# An Antibody Fv on a DUF4115 Domain: Reading a Surface Around One Aspartate

The most distinctive feature of this site is an aspartate on a helix, a negative charge set among small, polar and greasy neighbors. The target is a DUF4115 domain-containing protein from Chromobacteriaceae, and the binder is an antibody Fv, a heavy and a light variable domain. Every structure and every binding effect described here was computed; none was measured.

Target: MADAASGHIQLNAQQAAWISVIDATGKKLQYGTLEAGSSKELTGTPPFQLKIGNAAQVQLSFNGQPVALTDKIRGTTAKIELK

Starting binder: VH: EVQLQESGPSLVKPSQTLSLTCSVTGDSITSALWSWIRKFPGNKLEYMGYIIDDGNTYYHPSLKSRISITRDTSKNQYYLQLNSVTTEDTATYYCARGSFHYWGQGTSVTVSS VL: DIVLTQSPATLSVTPGDSVSLSCRASQSVQLWLHWYQQKSHESPRLLIKYANQRVSGIPSRFSGSGSGTDFTLSINSVETEDFGMYFCQQVFILPYTFGGGTKLEIK

A model of the two together, with the target as the first chain:
Amino acid sequence: MADAASGHIQLNAQQAAWISVIDATGKKLQYGTLEAGSSKELTGTPPFQLKIGNAAQVQLSFNGQPVALTDKIRGTTAKIELK
Amino acid sequence: EVQLQESGPSLVKPSQTLSLTCSVTGDSITSALWSWIRKFPGNKLEYMGYIIDDGNTYYHPSLKSRISITRDTSKNQYYLQLNSVTTEDTATYYCARGSFHYWGQGTSVTVSS
Amino acid sequence: DIVLTQSPATLSVTPGDSVSLSCRASQSVQLWLHWYQQKSHESPRLLIKYANQRVSGIPSRFSGSGSGTDFTLSINSVETEDFGMYFCQQVFILPYTFGGGTKLEIK
Repeated sequence: MADAASGHIQLNAQQAAWISVIDATGKKLQYGTLEAGSSKELTGTPPFQLKIGNAAQVQLSFNGQPVALTDKIRGTTAKIELK
Repeated sequence: EVQLQESGPSLVKPSQTLSLTCSVTGDSITSALWSWIRKFPGNKLEYMGYIIDDGNTYYHPSLKSRISITRDTSKNQYYLQLNSVTTEDTATYYCARGSFHYWGQGTSVTVSS
Repeated sequence: DIVLTQSPATLSVTPGDSVSLSCRASQSVQLWLHWYQQKSHESPRLLIKYANQRVSGIPSRFSGSGSGTDFTLSINSVETEDFGMYFCQQVFILPYTFGGGTKLEIK
């Protein structure tokens, strides 16, 4: 059985930010606060559902490509699906 | 189509407060991050800060003691206030949407007695 | 703050020449770098986002390359409307910063 395609997520937090990343299998790859100045790399099965608090202070890359959050902020949070 | 337009005085005296307005059409200011940028004589650009939907702001550390960015969602406008200006604040001021694809035309401000 | 150093400061060319403009960052910004054109009395015009993604409506003669600390804007066959200032901007770490610019002028 061939492996399902995987996706790679990179998060950089300039300030503390609560972040949820759930992959297609329902696995919580990230669920909690990233500390200020930290980065995290995640691998899972697309599509991913992301909820990013303090989104103006967080940078997201998917499969090596930057994903803009600054045009998707409601309150302090951005919600995005990565396929 | 999103459009931004700066407005405010073109001449401000030293020690006074510079106040500028960015009027936004074609989008709600609650839907993105909104920035102020300035360009000094000599082509030096400086990112000044932003405001987001809930009113939270970011300010460039060098301006933090004298800058304020606010908004009025009912007017779909956001504002720059820069206190205690000097001649070194003479610049063209721009507003821009979060992805920097949309900019206002810029407003030239001279700080002079 | 991340310092962006653009070179050359001025680039004198004849229309039809192909040119490369350099932007170097004091530390890695990965792909989080934008390129702008700004003509006299106009606002900046975003040309290339995220190092290498040409913005819709920008002529194909403009392209961007690089990652990390070393970035290039290339203009293949400069046209007369291309003369003006070019700026790079990092959008990786706040405060965002701009390079000092390269002036593209007619020879």

Binder residues carry the prefix H: or L:, and unprefixed residues belong to the target. Numbers run sequentially along each chain, so they do not follow antibody numbering schemes.

The aspartate is D71. In the starting model, H:R97 formed a salt bridge with it, and H:S99 hydrogen-bonded to it through both backbone and side chain. Nearby, H:L33 packed against A56, T70 and I73. The light chain covered the other side, where L:W32 and L:Y50 lay against a greasy patch around L60, P66 and A68, and L:F92 met Q59. Each trial below changed the parent sequence, meaning the best design up to that point.

## Trial 1: H:Y58H/L:L94R

This trial paired a swap at the end of CDR-H2 with one in CDR-L3. The predicted effect was strongly negative, and the parent sequence stayed as it was. In the parent, H:Y58 only grazed Q57, while the backbone of L:L94 hydrogen-bonded to Q14. The model found no reliable placement for the variant, so its new contacts cannot be read. A long, charged arginine may have been hard to fit where a leucine had been, but the pair was not separated.

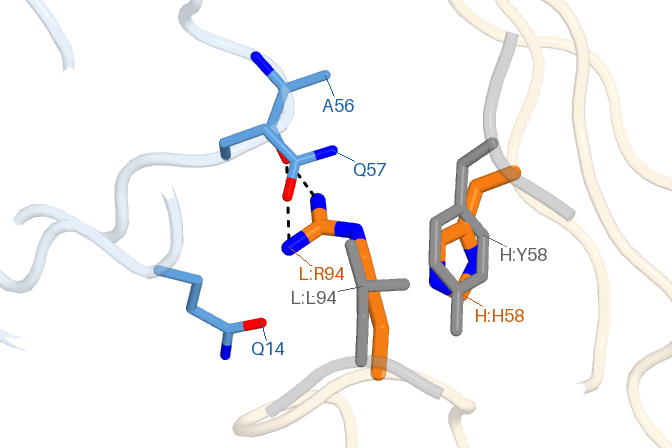
Swaps L:L94R and H:Y58H near Q14, A56 and Q57, with old side chains in gray, new ones in orange and target residues in blue. Throughout, dashed lines are the polar contacts of just the one model drawn; only those that persist from model to model count as bonds in the text.

## Trial 2: H:S31E/H:A32G/H:Y58W

Two neighboring CDR-H1 swaps were joined by one in CDR-H2. The trio was predicted to be beneficial, and it became the parent sequence. H:S31 had given a backbone hydrogen bond to R74; H:E31 made only light contact with R74 and I73. H:A32 had packed on D71, whereas H:G32 formed a backbone-to-backbone hydrogen bond with I73. H:W58, like the tyrosine before it, just reached Q57. A negative charge close to R74 may have helped, but the credit belongs to the trio.

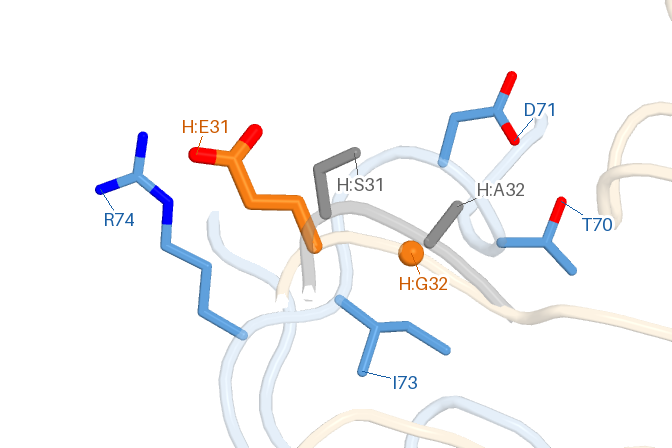
Swaps H:S31E and H:A32G beside T70, D71, I73 and R74.

## Trial 3: H:L33W/H:D53A/H:S99W

One residue from each heavy-chain CDR was exchanged here. The combination was predicted to be severely damaging, and the parent sequence was kept. H:L33 had packed on A56, T70 and I73 and shared a backbone-to-backbone hydrogen bond with T70. The side chain of H:D53 had bonded to the backbone of G75, and that of H:S99 to D71. The variant could not be docked with any certainty. Two bulky tryptophans in place of smaller residues may have crowded the site, though the loss of H:D53 could also have contributed.

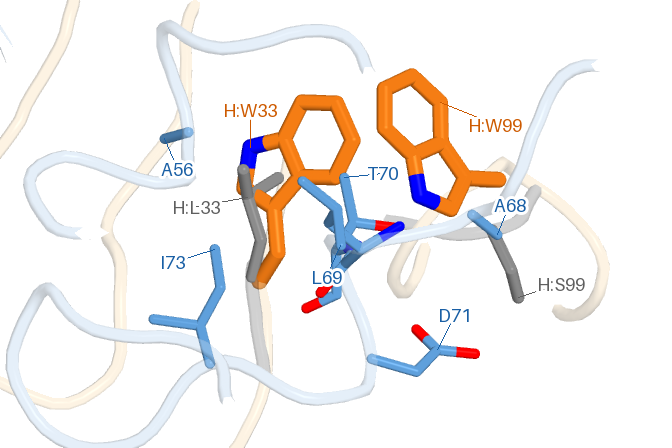
Swaps H:S99W and H:L33W, laid onto the earlier design's pose, with A56, A68, L69, T70, D71 and I73.

## Trial 4: H:G32S

A single swap put serine at the CDR-H1 position that faces I73. It was predicted to destabilize the complex, so glycine remained in the parent sequence. The result is instructive because the contacts pointed the other way. H:S32 kept the backbone pairing with I73, and its side chain added hydrogen bonds to D71 and to the backbone of T70, along with packing on D71. The modelled contacts do not explain the loss, and they warn against judging a swap by its hydrogen bonds alone.

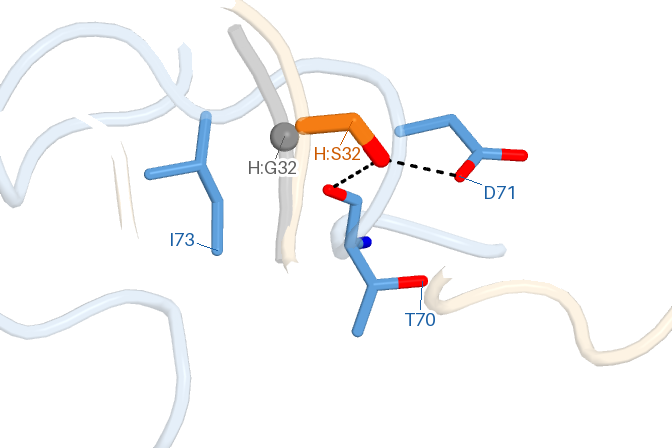
Swap H:G32S beside T70, D71 and I73.

## Trial 5: H:W58F/L:L94I

These two swaps revisited the edge of the site near Q57 and Q14. The predicted effect was essentially neutral, and the parent sequence was retained. H:W58 had only brushed Q57, and H:F58 had no lasting contact with the target. L:L94 had lightly touched Q14, A56 and Q57; L:I94 gave a backbone hydrogen bond to Q14, while the one from L:V91 to Q59 disappeared. Both swaps exchanged one greasy side chain for another, which may be why so little changed.

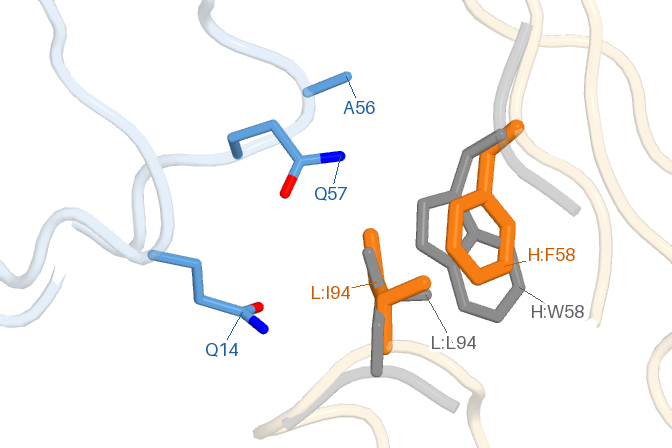
Swaps L:L94I and H:W58F near Q14, A56 and Q57.

## Trial 6: L:F92W

One CDR-L3 aromatic was traded for a larger one. The swap was predicted to be advantageous, and L:W92 entered the parent sequence. The backbone of L:F92 had hydrogen-bonded to both Q14 and Q59. L:W92 kept only the bond to Q59, and L:V91 lost its own backbone bond to that residue. In return, the tryptophan side chain packed across N12 and Q59. Since this was the only change, the effect belongs to position 92, and the likeliest reason is the broader aromatic surface.

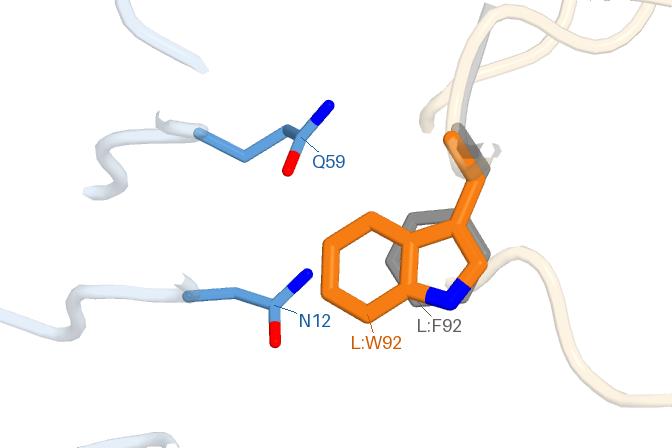
Swap L:F92W against N12 and Q59.

## Trial 7: H:G32Y/H:L33A/H:R97K

Two adjacent CDR-H1 residues and the CDR-H3 arginine changed together. The trio was expected to hurt badly, and the parent sequence stood. It had offered the backbone pairing of H:G32 with I73, the packing of H:L33 on A56, T70 and I73, and the salt bridge from H:R97 to D71. No trustworthy placement emerged for the variant. Lysine keeps the positive charge of arginine, so charge alone does not account for the result. The large tyrosine and the shortened alanine are equally open to suspicion.

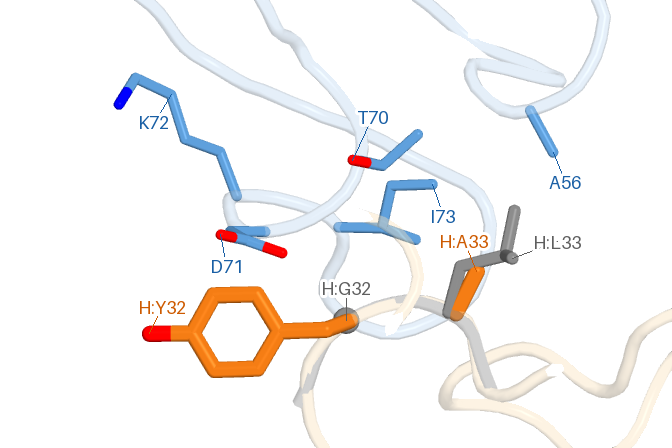
Swaps H:L33A and H:G32Y, laid onto the earlier design's pose, with A56, T70, D71, K72 and I73.

## Trial 8: H:N56R

This CDR-H2 swap replaced a small polar residue with a long, positive one. It was predicted to be deleterious, leaving the parent sequence unchanged. H:N56 had made slight contact with T76. H:R56 packed on T76 more fully, and H:D53 gained packing on R74. Contact therefore increased while predicted binding fell, and the listed contacts give no reason for it.

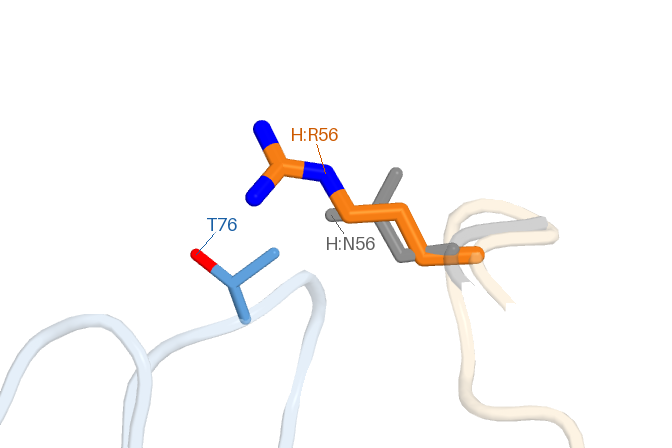
Swap H:N56R beside T76.

## Trial 9: L:W92S

Here the CDR-L3 tryptophan gave way to a small polar side chain. The predicted effect was negative, and L:W92 was kept. L:S92 retained the backbone hydrogen bond to Q59 and gained another to Q14, but the packing on N12 and Q59 was gone. The extra backbone bond evidently did not make up the difference in the prediction, which suggests that the aromatic surface matters at this position.

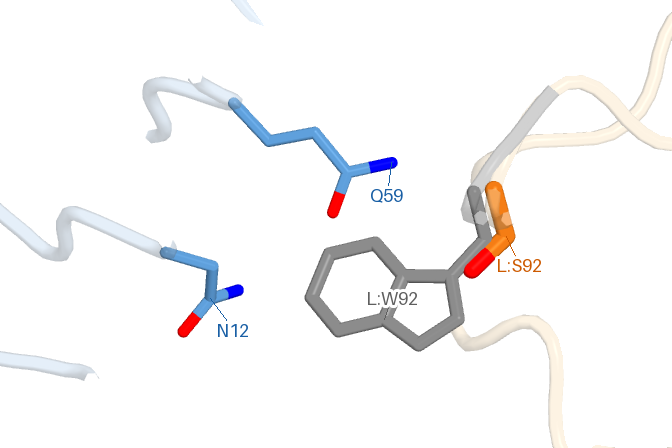
Swap L:W92S beside N12 and Q59.

## Trial 10: H:Y50L/L:Y50H

The two residues numbered 50, one in CDR-H2 and one in CDR-L2, were changed at once. The pair was predicted to be highly deleterious, and the parent sequence held. H:Y50 had packed on A56 and hydrogen-bonded to Q57 through its side chain, and L:Y50 had packed on P66 and A68. The variant's position on the target was left unresolved. Leucine cannot make the side-chain hydrogen bond that tyrosine made, which may have contributed, but the trial does not divide the blame.

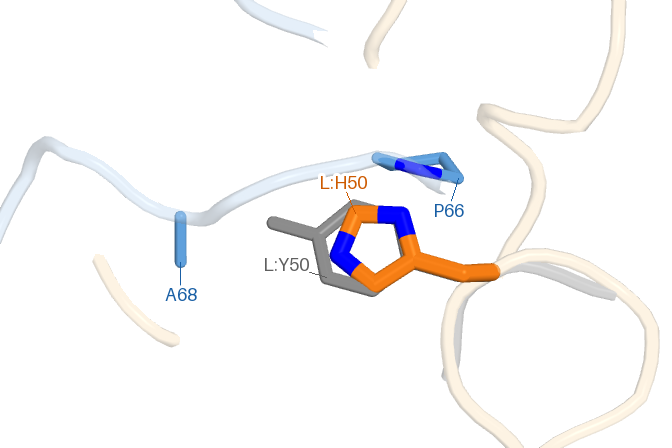
Swap L:Y50H, laid onto the earlier design's pose, with P66 and A68.

## Trial 11: H:S99M/L:V91I/L:L94Y

A CDR-H3 swap was combined with two in CDR-L3. Together they were predicted to be damaging, and the parent sequence was retained. H:S99 had hydrogen-bonded to D71 through its side chain, whereas H:M99 packed on A68 instead. On the light chain, contacts grew: L:I91 gained a backbone hydrogen bond to Q59, and L:Y94 packed on Q14 and Q57, with its side chain bonding to the backbone of A56. One plausible cause is the greasy methionine, which cannot replace serine's hydrogen bond to the aspartate.

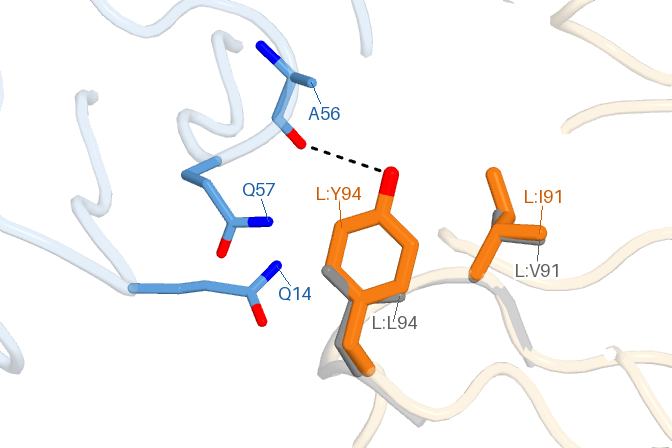
Swaps L:L94Y and L:V91I near Q14, A56 and Q57.

## Trial 12: H:I52L/L:I93L

Two isoleucines, one in CDR-H2 and one in CDR-L3, became leucines. The pair was predicted to stabilize the complex, and it was carried into the parent sequence. H:L52 packed on I73 and T76, just as H:I52 had. L:I93 had only skimmed Q14, while L:L93 packed on it. Elsewhere, H:N56 gained packing on T76 and H:D53 lost its packing on G75. The same greasy character in a different shape may have fitted better, but the trial cannot say which leucine mattered.

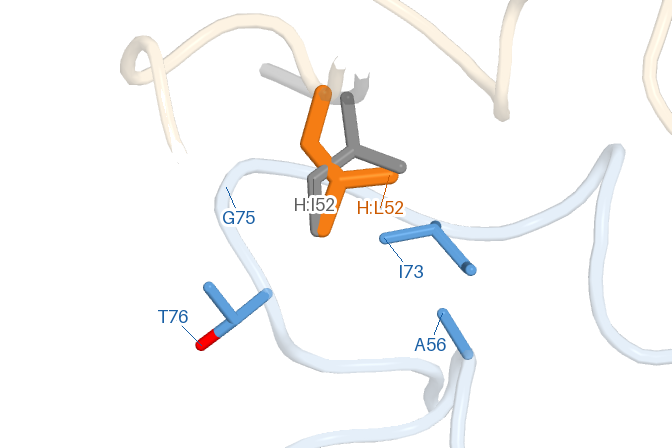
Swap H:I52L near A56, I73, G75 and T76.

## Trial 13: H:G98D/L:L94I/L:Y96W

One CDR-H3 swap was made alongside two in CDR-L3. The trio was predicted to be strongly destabilizing, and the parent sequence remained. The light-chain contacts hardly suffered: L:I94 kept its backbone hydrogen bond to Q14 and added packing there, and L:W96 touched A56 as faintly as L:Y96 had. On the heavy chain, H:D98 packed on T70 and D71, but the backbone bond from H:G98 to T70 was lost, as were the salt bridge from H:R97 to D71 and the backbone pairing of H:L33 with T70. A second negative charge beside D71 is a likely contributor.

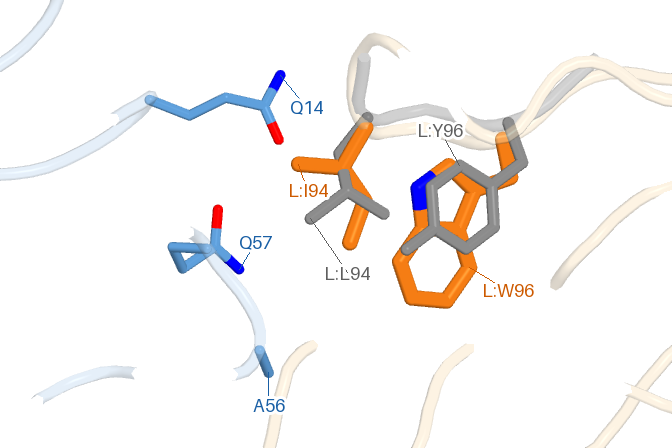
Swaps L:L94I and L:Y96W near Q14, A56 and Q57.

## Trial 14: L:W92Y

Tyrosine was tried alone at the CDR-L3 tryptophan position. It was predicted to be deleterious, and the parent sequence kept L:W92. The backbone hydrogen bond to Q59 survived, but the packing on N12 and Q59 did not. Tyrosine is aromatic too, so the result suggests that size counts here as well as aromatic character.

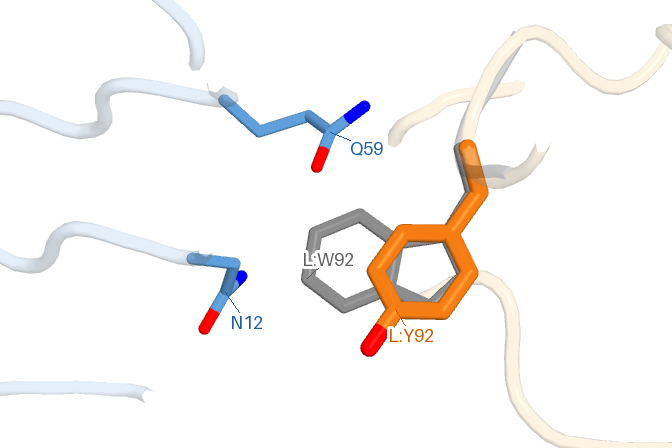
Swap L:W92Y beside N12 and Q59.

## Trial 15: H:E31S/H:G32A/L:W92F

Three positions went back to their starting residues in one step. The reversal was expected to hurt severely, and the parent sequence was unchanged. By this stage H:E31 packed on R74 and formed a salt bridge with it; H:S31 made only light contact with D71, K72 and I73. H:A32 lost the backbone pairing with I73, and L:F92 kept its bond to Q59 but not the packing on N12 and Q59. Losing a pair of opposite charges is a reasonable partial explanation, with the shares of the three swaps unknown.

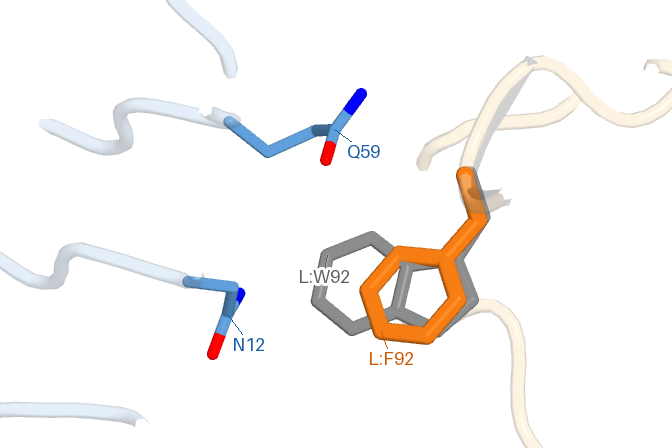
Swap L:W92F beside N12 and Q59.

## Trial 16: L:Y50V

The CDR-L2 tyrosine was replaced, on its own, by a smaller greasy residue. The swap was predicted to be damaging, and L:Y50 stayed in the parent sequence. L:V50 still packed on P66 but no longer on A68, and L:W32 lost its packing on L60. Valine probably offers too little surface to cover this patch.

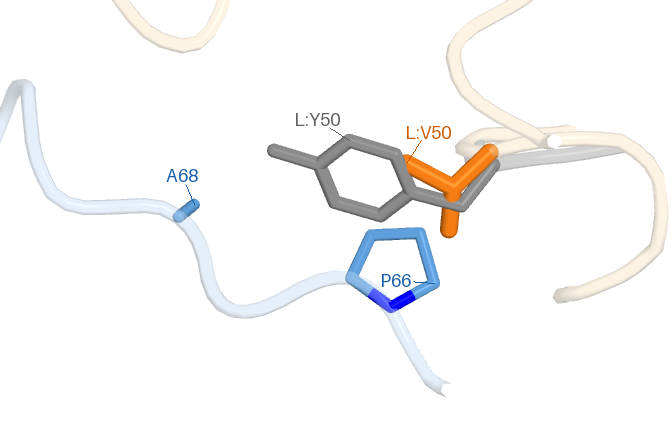
Swap L:Y50V beside P66 and A68.

## Trial 17: H:R97K/L:W32M/L:L94Y

The final trial changed CDR-H3, CDR-L1 and CDR-L3 together. The predicted effect was negative, and the parent sequence was left intact. H:K97 only grazed D71, without the salt bridge that H:R97 had made. L:M32 packed on Q59 and P66 but not L60, while L:Y94 kept its backbone bond to Q14 and added packing on Q57. H:L33 also lost its backbone pairing with T70. The weakened charge pairing at D71 is one likely cause among three swaps.

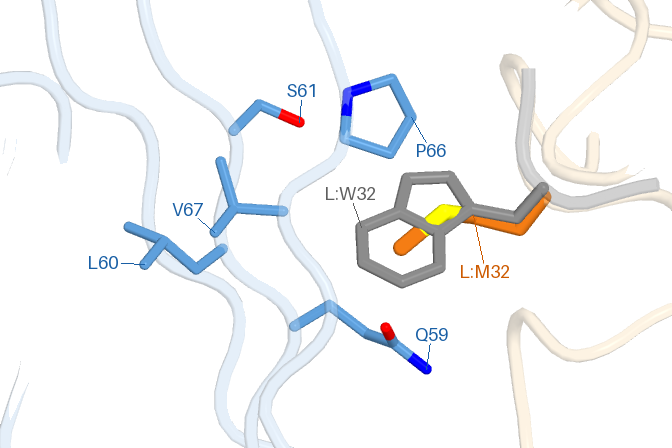
Swap L:W32M with Q59, L60, S61, P66 and V67.

## The best design

The parent sequence after trial 12 was never displaced. It differs from the start by H:S31E, H:A32G, H:I52L, H:Y58W, L:F92W and L:I93L, and its predicted improvement over the start is large.

Final binder: VH: EVQLQESGPSLVKPSQTLSLTCSVTGDSITEGLWSWIRKFPGNKLEYMGYILDDGNTWYHPSLKSRISITRDTSKNQYYLQLNSVTTEDTATYYCARGSFHYWGQGTSVTVSS VL: DIVLTQSPATLSVTPGDSVSLSCRASQSVQLWLHWYQQKSHESPRLLIKYANQRVSGIPSRFSGSGSGTDFTLSINSVETEDFGMYFCQQVWLLPYTFGGGTKLEIK

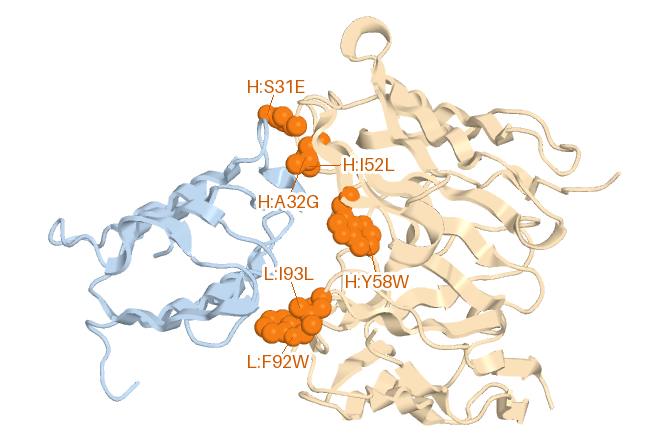
The whole final complex, with the target in pale blue, the binder in pale orange and the side chains that differ from the start as orange spheres.

## What this target wants from a binder

The predictions favor answering D71 with an arginine at H:97 and a small, hydrogen-bonding serine at H:99. Lysine at 97, and tryptophan or methionine at 99, appeared only in losing combinations, so those lessons are probable rather than proven. An aspartate at H:98, next to the target's own, is best avoided on the same terms.

Position H:32 favors glycine. Serine alone was predicted to be worse, and tyrosine and alanine occurred only in combinations that did badly. Glutamate at H:31 suits R74 by charge, though it was never tested alone. H:L33 and H:D53 are best left in place, since their replacements appeared only in failing groups. At H:56, asparagine was favored over arginine in a direct test.

On the light chain, the clearest preference is for tryptophan at 92: it improved on phenylalanine, and serine and tyrosine were each predicted to be worse than it. A broad aromatic there covers N12 and Q59. L:Y50 is favored over valine for covering P66 and A68, and L:W32 probably serves the same greasy patch. Leucines at H:52 and L:93 were favored as a pair. L:94 seems to accept leucine or isoleucine, while arginine and tyrosine there came only with losing groups.

Above all, the predictions favor matched charge at D71 and R74, broad aromatic cover on the light-chain side, and caution about added contacts, which several times accompanied a worse result.